Redesigning a minibinder against a STAS-like domain-containing protein

The target was a STAS-like domain-containing protein from Enterobacteriaceae.

Target sequence: MIISVANDYSKTPFGRYNGDSPFSAERFREEVLIPAFTNNPNEQIIVDFSGVIVGLGSSFLEEVFGGLVRSNKVSISDINERLVIKSKLPIYEGRIRYFIEQAATARN

Starting binder sequence: GESIEDYIDFIIFKDENGNIYAIVKAFGKIRVLKLNPKTKTIEFVSPEDIIKVEITFEEYELALSLLNYLKEEIIERIESQ

Modelled complex:
Amino acid sequence: MIISVANDYSKTPFGRYNGDSPFSAERFREEVLIPAFTNNPNEQIIVDFSGVIVGLGSSFLEEVFGGLVRSNKVSISDINERLVIKSKLPIYEGRIRYFIEQAATARN
Amino acid sequence: GESIEDYIDFIIFKDENGNIYAIVKAFGKIRVLKLNPKTKTIEFVSPEDIIKVEITFEEYELALSLLNYLKEEIIERIESQ
Repeated sequence: MIISVANDYSKTPFGRYNGDSPFSAERFREEVLIPAFTNNPNEQIIVDFSGVIVGLGSSFLEEVFGGLVRSNKVSISDINERLVIKSKLPIYEGRIRYFIEQAATARN
Repeated sequence: GESIEDYIDFIIFKDENGNIYAIVKAFGKIRVLKLNPKTKTIEFVSPEDIIKVEITFEEYELALSLLNYLKEEIIERIESQ
């Protein structure tokens, strides 16, 4: 399953919550990312940031991926084993994996 | 320890002329900043009609470094508006 953030969501996502913008982290997590995991069991879920023209801040990435963990709708093992990050900005994957780890630790 | 920038929503973008901006949210307010790396300053600008082009990693790093350097000023100026 390939999710093109730029083509399937927005070239310019912004904000944590739905009140912040029409293309928030909350909406991406709830409407795109969680359904991808639940509707495509045992598949890799590739989140591809290619074509997103803005540089995303830590708050957006944390709300999507830390929020994914906090949702309890996808197991931590599924996230760790099935999530693949593609980006031209190499800092994204390290931040995303850190936020997943921090959210998983806080759940315990 | 923890960075106060974890409390600031932002995106970084570039216009057709190479000017670098950030959209930031703090204290329930959304503001657009034009970043000046040469002078290490920011200017609050109108959000309208900025045509965005793809930002490079080098430009992103520069913008992020500048936002961190000016973090306290940005927070104080947004709060006071």

All structures and binding effects described here were predicted by computation, not measured in experiments.

1. The first variant combined D6→M and E54→L in the binder's loops. D6 had only grazed target R16 and S59, while E54 rested against target I53 and formed a salt bridge with K88. Against the target, this form was predicted to perform far worse than the starting design. No reliable bound structure emerged. Losing the salt bridge may have mattered, but neither substitution was tested alone.

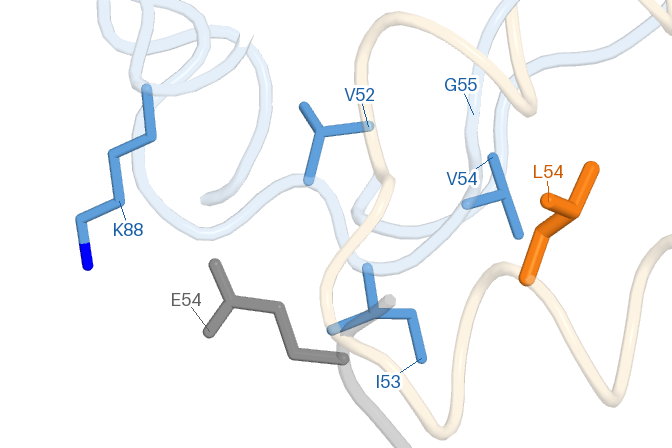
E54→L overlaid on the earlier design's pose near target I53 and K88, with the old side chain gray, the new one orange and target residues blue. Here and below, any dashes link polar atoms that lie close in one sampled model; some don't hold up in repeat predictions, and the text doesn't count them.

2. Next came I12→L and E54→A. I12, in the binder's first strand, shared a backbone hydrogen bond with target G55, and E54 met target I53 and K88. The variant's predicted grip loosened greatly, and its placement was uncertain. Leucine can make the same backbone bond as isoleucine, so suspicion again fell on E54, without proof.

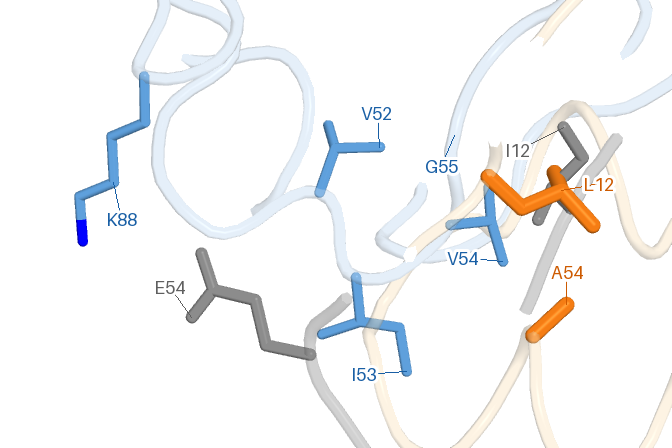
I12→L and E54→A overlaid on the earlier design's pose, near target I53, G55 and K88.

3. I11→Y replaced a first-strand residue nestled against target F14, V54 and L56, while I30→V shortened a third-strand residue that brushed target F14 and D20. Introducing the pair lowered the binder's predicted affinity. Y11 contacted target F14, L56 and F60 and hydrogen-bonded to the G15 backbone, while V30 made no lasting contact. Binder D9 lost its salt bridge to target R16, and binder I55 its backbone bond to target I53, suggesting that the larger ring displaced the binder.

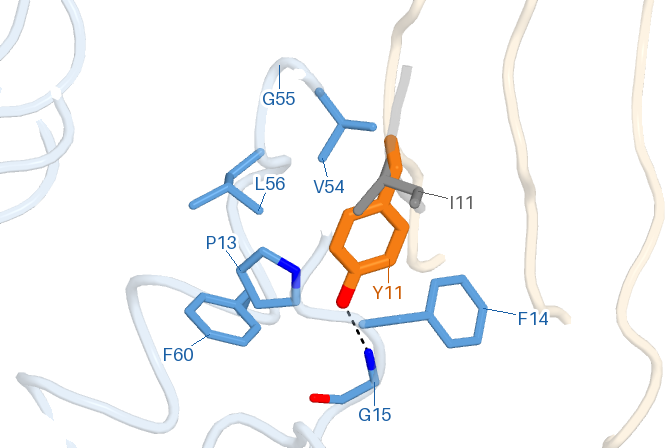
I11→Y among target F14, G15, V54, L56 and F60.

4. E5→D and Y7→D changed the loop before the first strand. E5 had lightly touched target S59, and Y7 had no consistent partner. Compared with the starting design, predicted binding was stronger, making this the best design so far. D5 sat against target S58, hydrogen-bonded to its side chain and backbone, and formed a salt bridge with R95. D7 stayed unengaged. The shorter acid at position 5 probably fitted this polar site better, though Y7→D may have contributed.

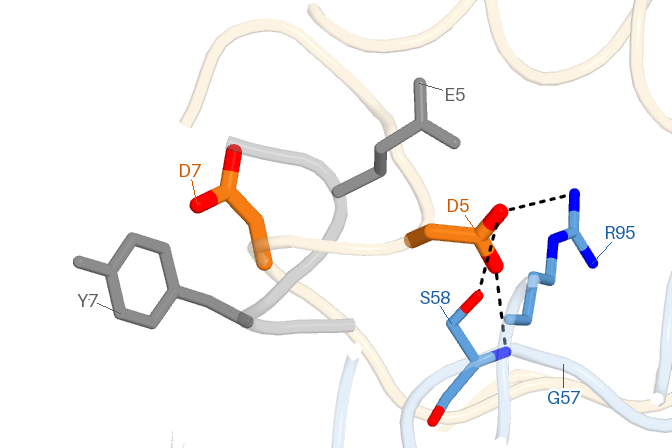
E5→D and Y7→D with target G57, S58 and R95.

5. I11→A, on its own, trimmed the side chain lying against target F14, V54 and L56. This form was predicted to perform better than the best design so far and was carried forward. A11 still touched F14 and V54 but no longer reached L56, and binder I55 lost contact with target V54. Fewer contacts did not explain the gain, but a small side chain may have let the strand settle more comfortably.

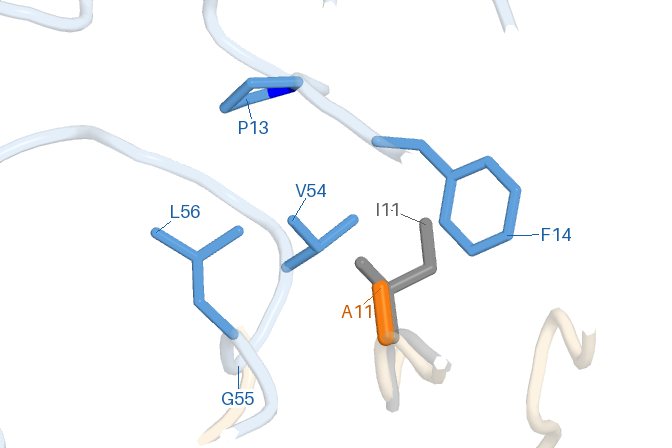
I11→A beside target F14, V54 and L56.

6. K25→G was paired with Y60→L. K25, in the second strand, lay against target F14 and formed a salt bridge with D20. Y60, in the binder's helix, touched target G55, L56 and L89 and hydrogen-bonded to R95 and the L56 backbone. The modelled grip loosened sharply, with no dependable bound arrangement. Neither replacement could supply those polar side-chain bonds, and glycine may also have destabilized the strand.

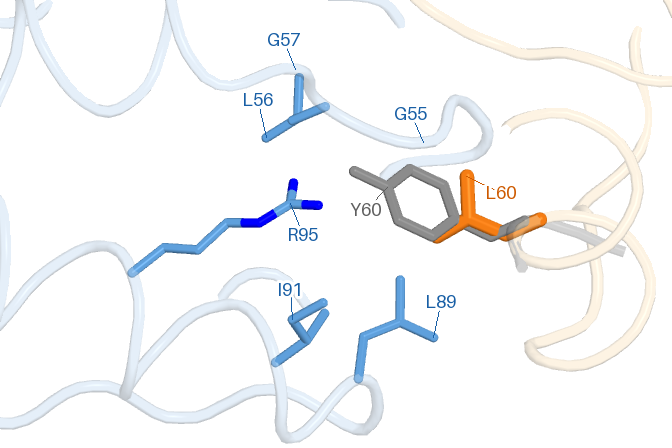
Y60→L near target G55, L56, L89 and R95.

7. D5→N neutralized the acid that engaged target S58 and R95, and I12→R put a charge on the residue whose backbone paired with target G55. Introducing them greatly lowered predicted affinity. The binder could not be placed reliably, so the lost charge pairing and a poorly accommodated arginine both remained possible causes.

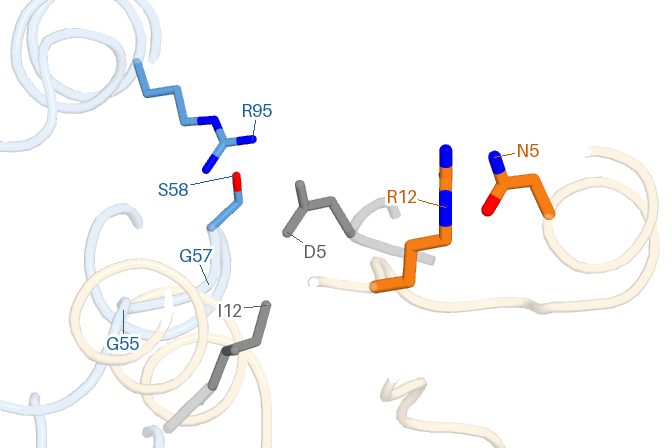
D5→N and I12→R overlaid on the earlier design's pose, near target G55, S58 and R95.

8. D5→S changed the same partner of target S58 and R95, while F57→Y added a hydroxyl to a helix residue resting on target L89, P90 and I91. Versus the best design so far, predicted binding was about equivalent, and the pair was not adopted. S5 touched S58 without the hydrogen bonds or the salt bridge, and Y57 kept the ring's neighbours. Either D5's polar bonds were dispensable or the tyrosine offset their loss.

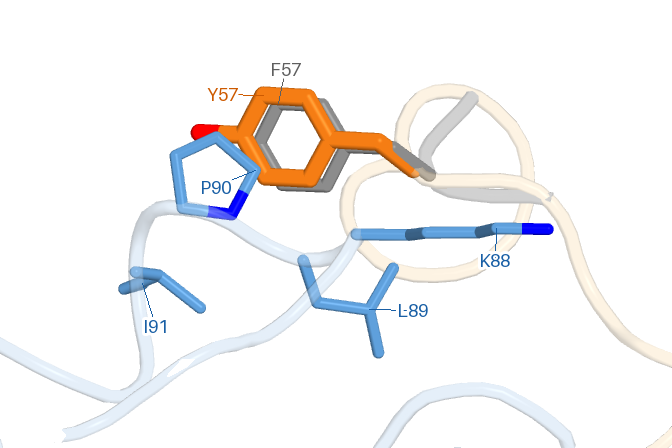
F57→Y beside target L89, P90 and I91.

9. A11→K lengthened the side chain facing target F14 and V54, and L64→V altered a helix residue that skimmed target R95. This form was predicted to perform far worse than the best design so far. No trustworthy complex emerged. A long, charged lysine plausibly suited that hydrophobic spot poorly, although valine could also have weakened the helix.

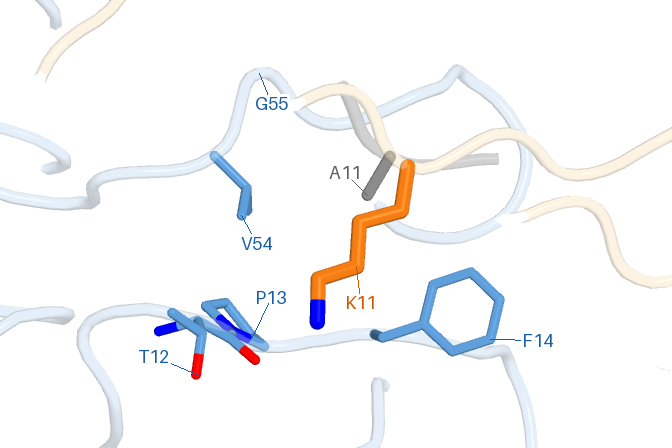
A11→K overlaid on the earlier design's pose, near target F14 and V54.

10. K25→Y alone replaced the lysine that touched target F14 and paired with the charge of D20. The predicted grip loosened markedly. Y25 still lay against both residues, but the salt bridge was gone, as was binder I30's contact with F14. This suggested that position 25 needed a positive charge or a slender shape, beyond simply filling space.

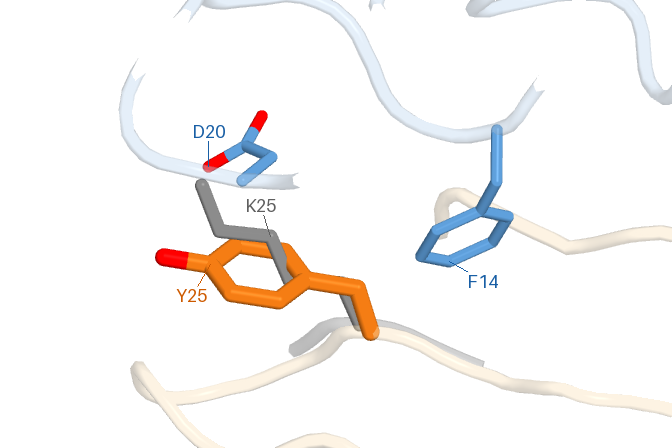
K25→Y with target F14 and D20.

11. D9→Y came with I23→M. D9, in the first strand, hydrogen-bonded to target S59 and sat near the like charge of D20, while I23, in the second strand, leaned on target F14. Introducing both lowered predicted affinity. Y9 bonded to S59 through its backbone, and M23 stayed on F14. Binder D7 gained a salt bridge with target R16 and binder F10 reached target F14, but binder D5 lost its hold on target S58. The rearrangement apparently cost more than any relief from charge repulsion returned.

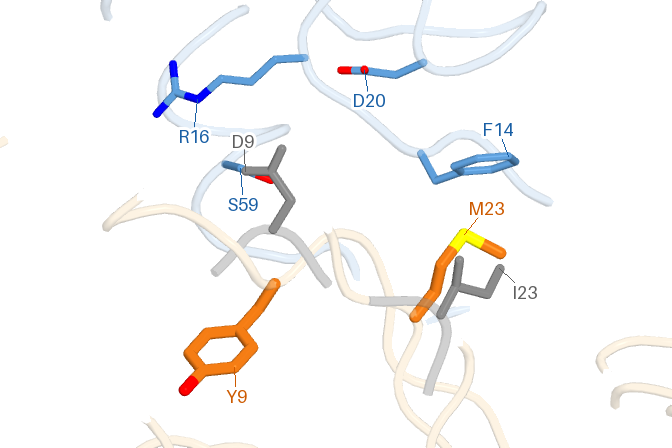
D9→Y and I23→M with target F14, R16, D20 and S59.

12. D5→L removed the acid bound to target S58 and R95, and A11→W put a large ring where alanine met target F14 and V54. This form was expected to perform far worse than the best design so far. L5 scarcely reached S58, and W11 contacted target F14, G15 and L56. Binder I12 settled against target G55, while binder K25 no longer nestled against target D20. Crowding at position 11 would fit the earlier variants, though the leucine may have shared the blame.

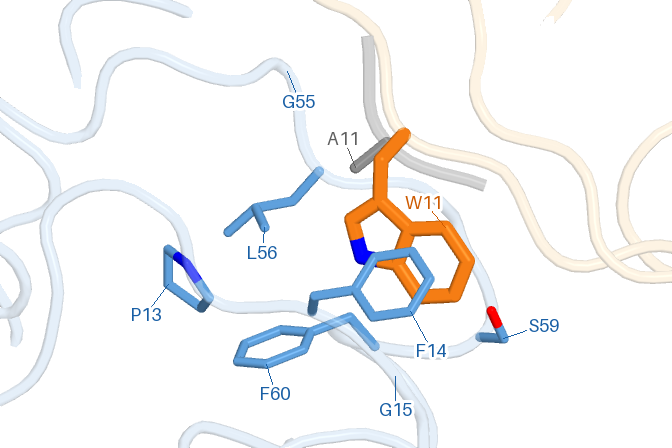
A11→W among target F14, G15 and L56.

13. E2→P changed a loop residue with no regular target contact, and I23→Q made a neighbour of target F14 polar. The variant's predicted grip tightened, and it became the best design so far. P2 remained unengaged, Q23 still lay against F14, and binder Y60 lost its packing against target L56 while keeping the hydrogen bond. These contacts did not explain the gain, and neither substitution could be credited alone.

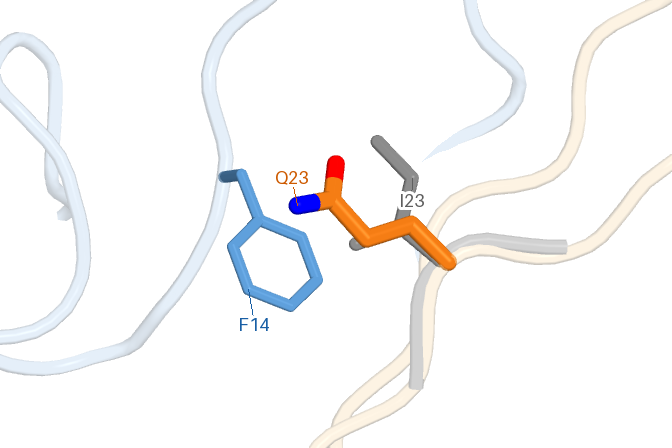
I23→Q beside target F14.

14. Q23→Y enlarged that neighbour of target F14, and K52→L altered a loop residue at the fringe of target T12, I53 and V54. Introducing the pair sharply lowered predicted affinity. Y23 stayed on F14 and L52 met I53, but binder I30 lost contact with target F14 and D20. The tyrosine may have crowded I30 away, though the effect of K52→L was not separated.

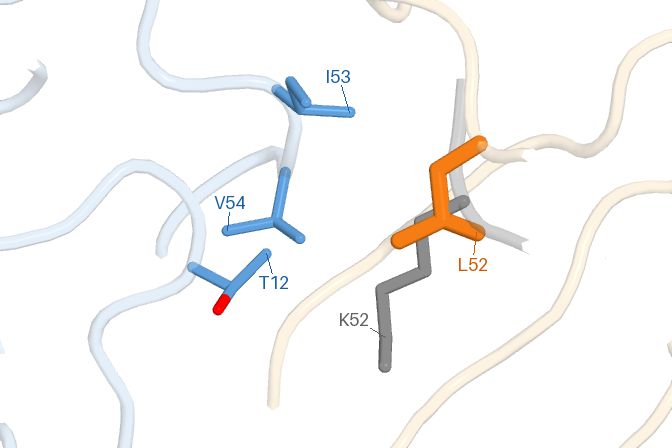
K52→L near target T12, I53 and V54.

15. E54→L was combined with F57→L. By now E54 touched target I53 without its earlier salt bridge, while F57 covered target L89, P90 and I91. Versus the best design so far, predicted binding was far weaker, and no convincing placement was found. Leucine may have covered that hydrophobic patch less well than a ring. If E54 mattered too, pairing with target K88 was unlikely to be the whole reason.

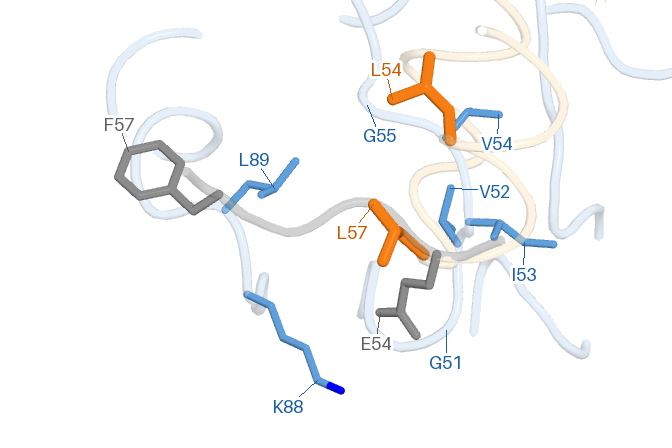
E54→L and F57→L overlaid on the earlier design's pose, near target I53, K88 and L89.

16. F10→R and I55→V changed residues that shared backbone hydrogen bonds with the target, first-strand F10 with target G57, which it also lay against, and loop residue I55 with target I53. This form was predicted to perform far worse than the best design so far. V55 kept its bond. R10 formed a salt bridge with target D20 but left G57, while binder D7 engaged target S59 and binder D5 released target S58. The new charge pair may have pulled the strand out of position.

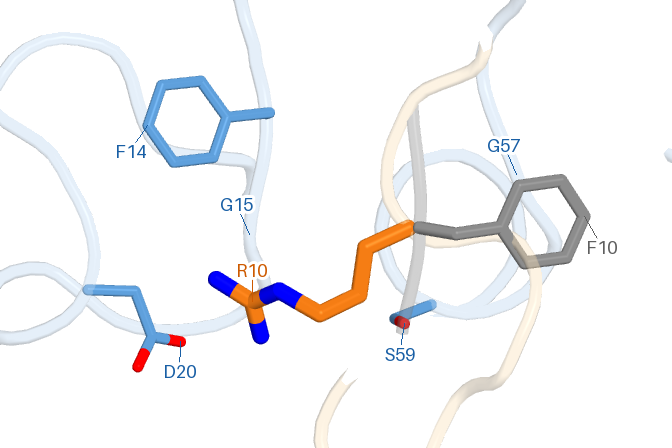
F10→R with target F14, D20, G57 and S59.

The best design overall was variant 13, which carried E2→P, E5→D, Y7→D, I11→A and I23→Q. It was predicted to bind far better than the starting design, with a confidently modelled interface.

Final binder sequence: GPSIDDDIDFAIFKDENGNIYAQVKAFGKIRVLKLNPKTKTIEFVSPEDIIKVEITFEEYELALSLLNYLKEEIIERIESQ

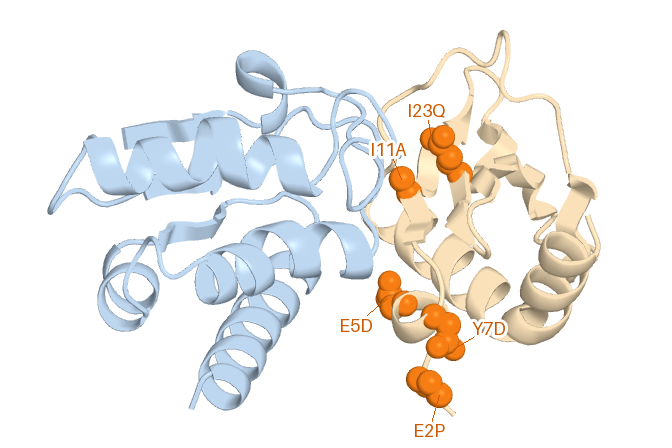
The whole final complex, with the target pale blue, the binder pale orange and side chains that differ from the start shown as orange spheres.

The predictions favored a binder whose backbone at F10, I12 and I55 paired with that of target G57, G55 and I53, respectively. The clearest side-chain lessons came from single substitutions. At position 11, facing target F14 and V54, small alanine beat isoleucine, and at position 25, beside target D20, lysine far outperformed tyrosine.

Paired substitutions gave more tentative preferences: an aromatic ring at 57 over target L89, P90 and I91, tyrosine at 60 for hydrogen bonds to target L56 and R95, glutamate at 54 beside target I53, and aspartate at 9 near target R16 and S59. Aspartate at 5 suited target S58 and R95, though serine was tolerated alongside F57→Y, and glutamine at 23 was compatible with target F14. The predictions argued against bulky or charged residues at 11, a large ring at 23 or 25, and trading backbone pairing for a new side-chain contact.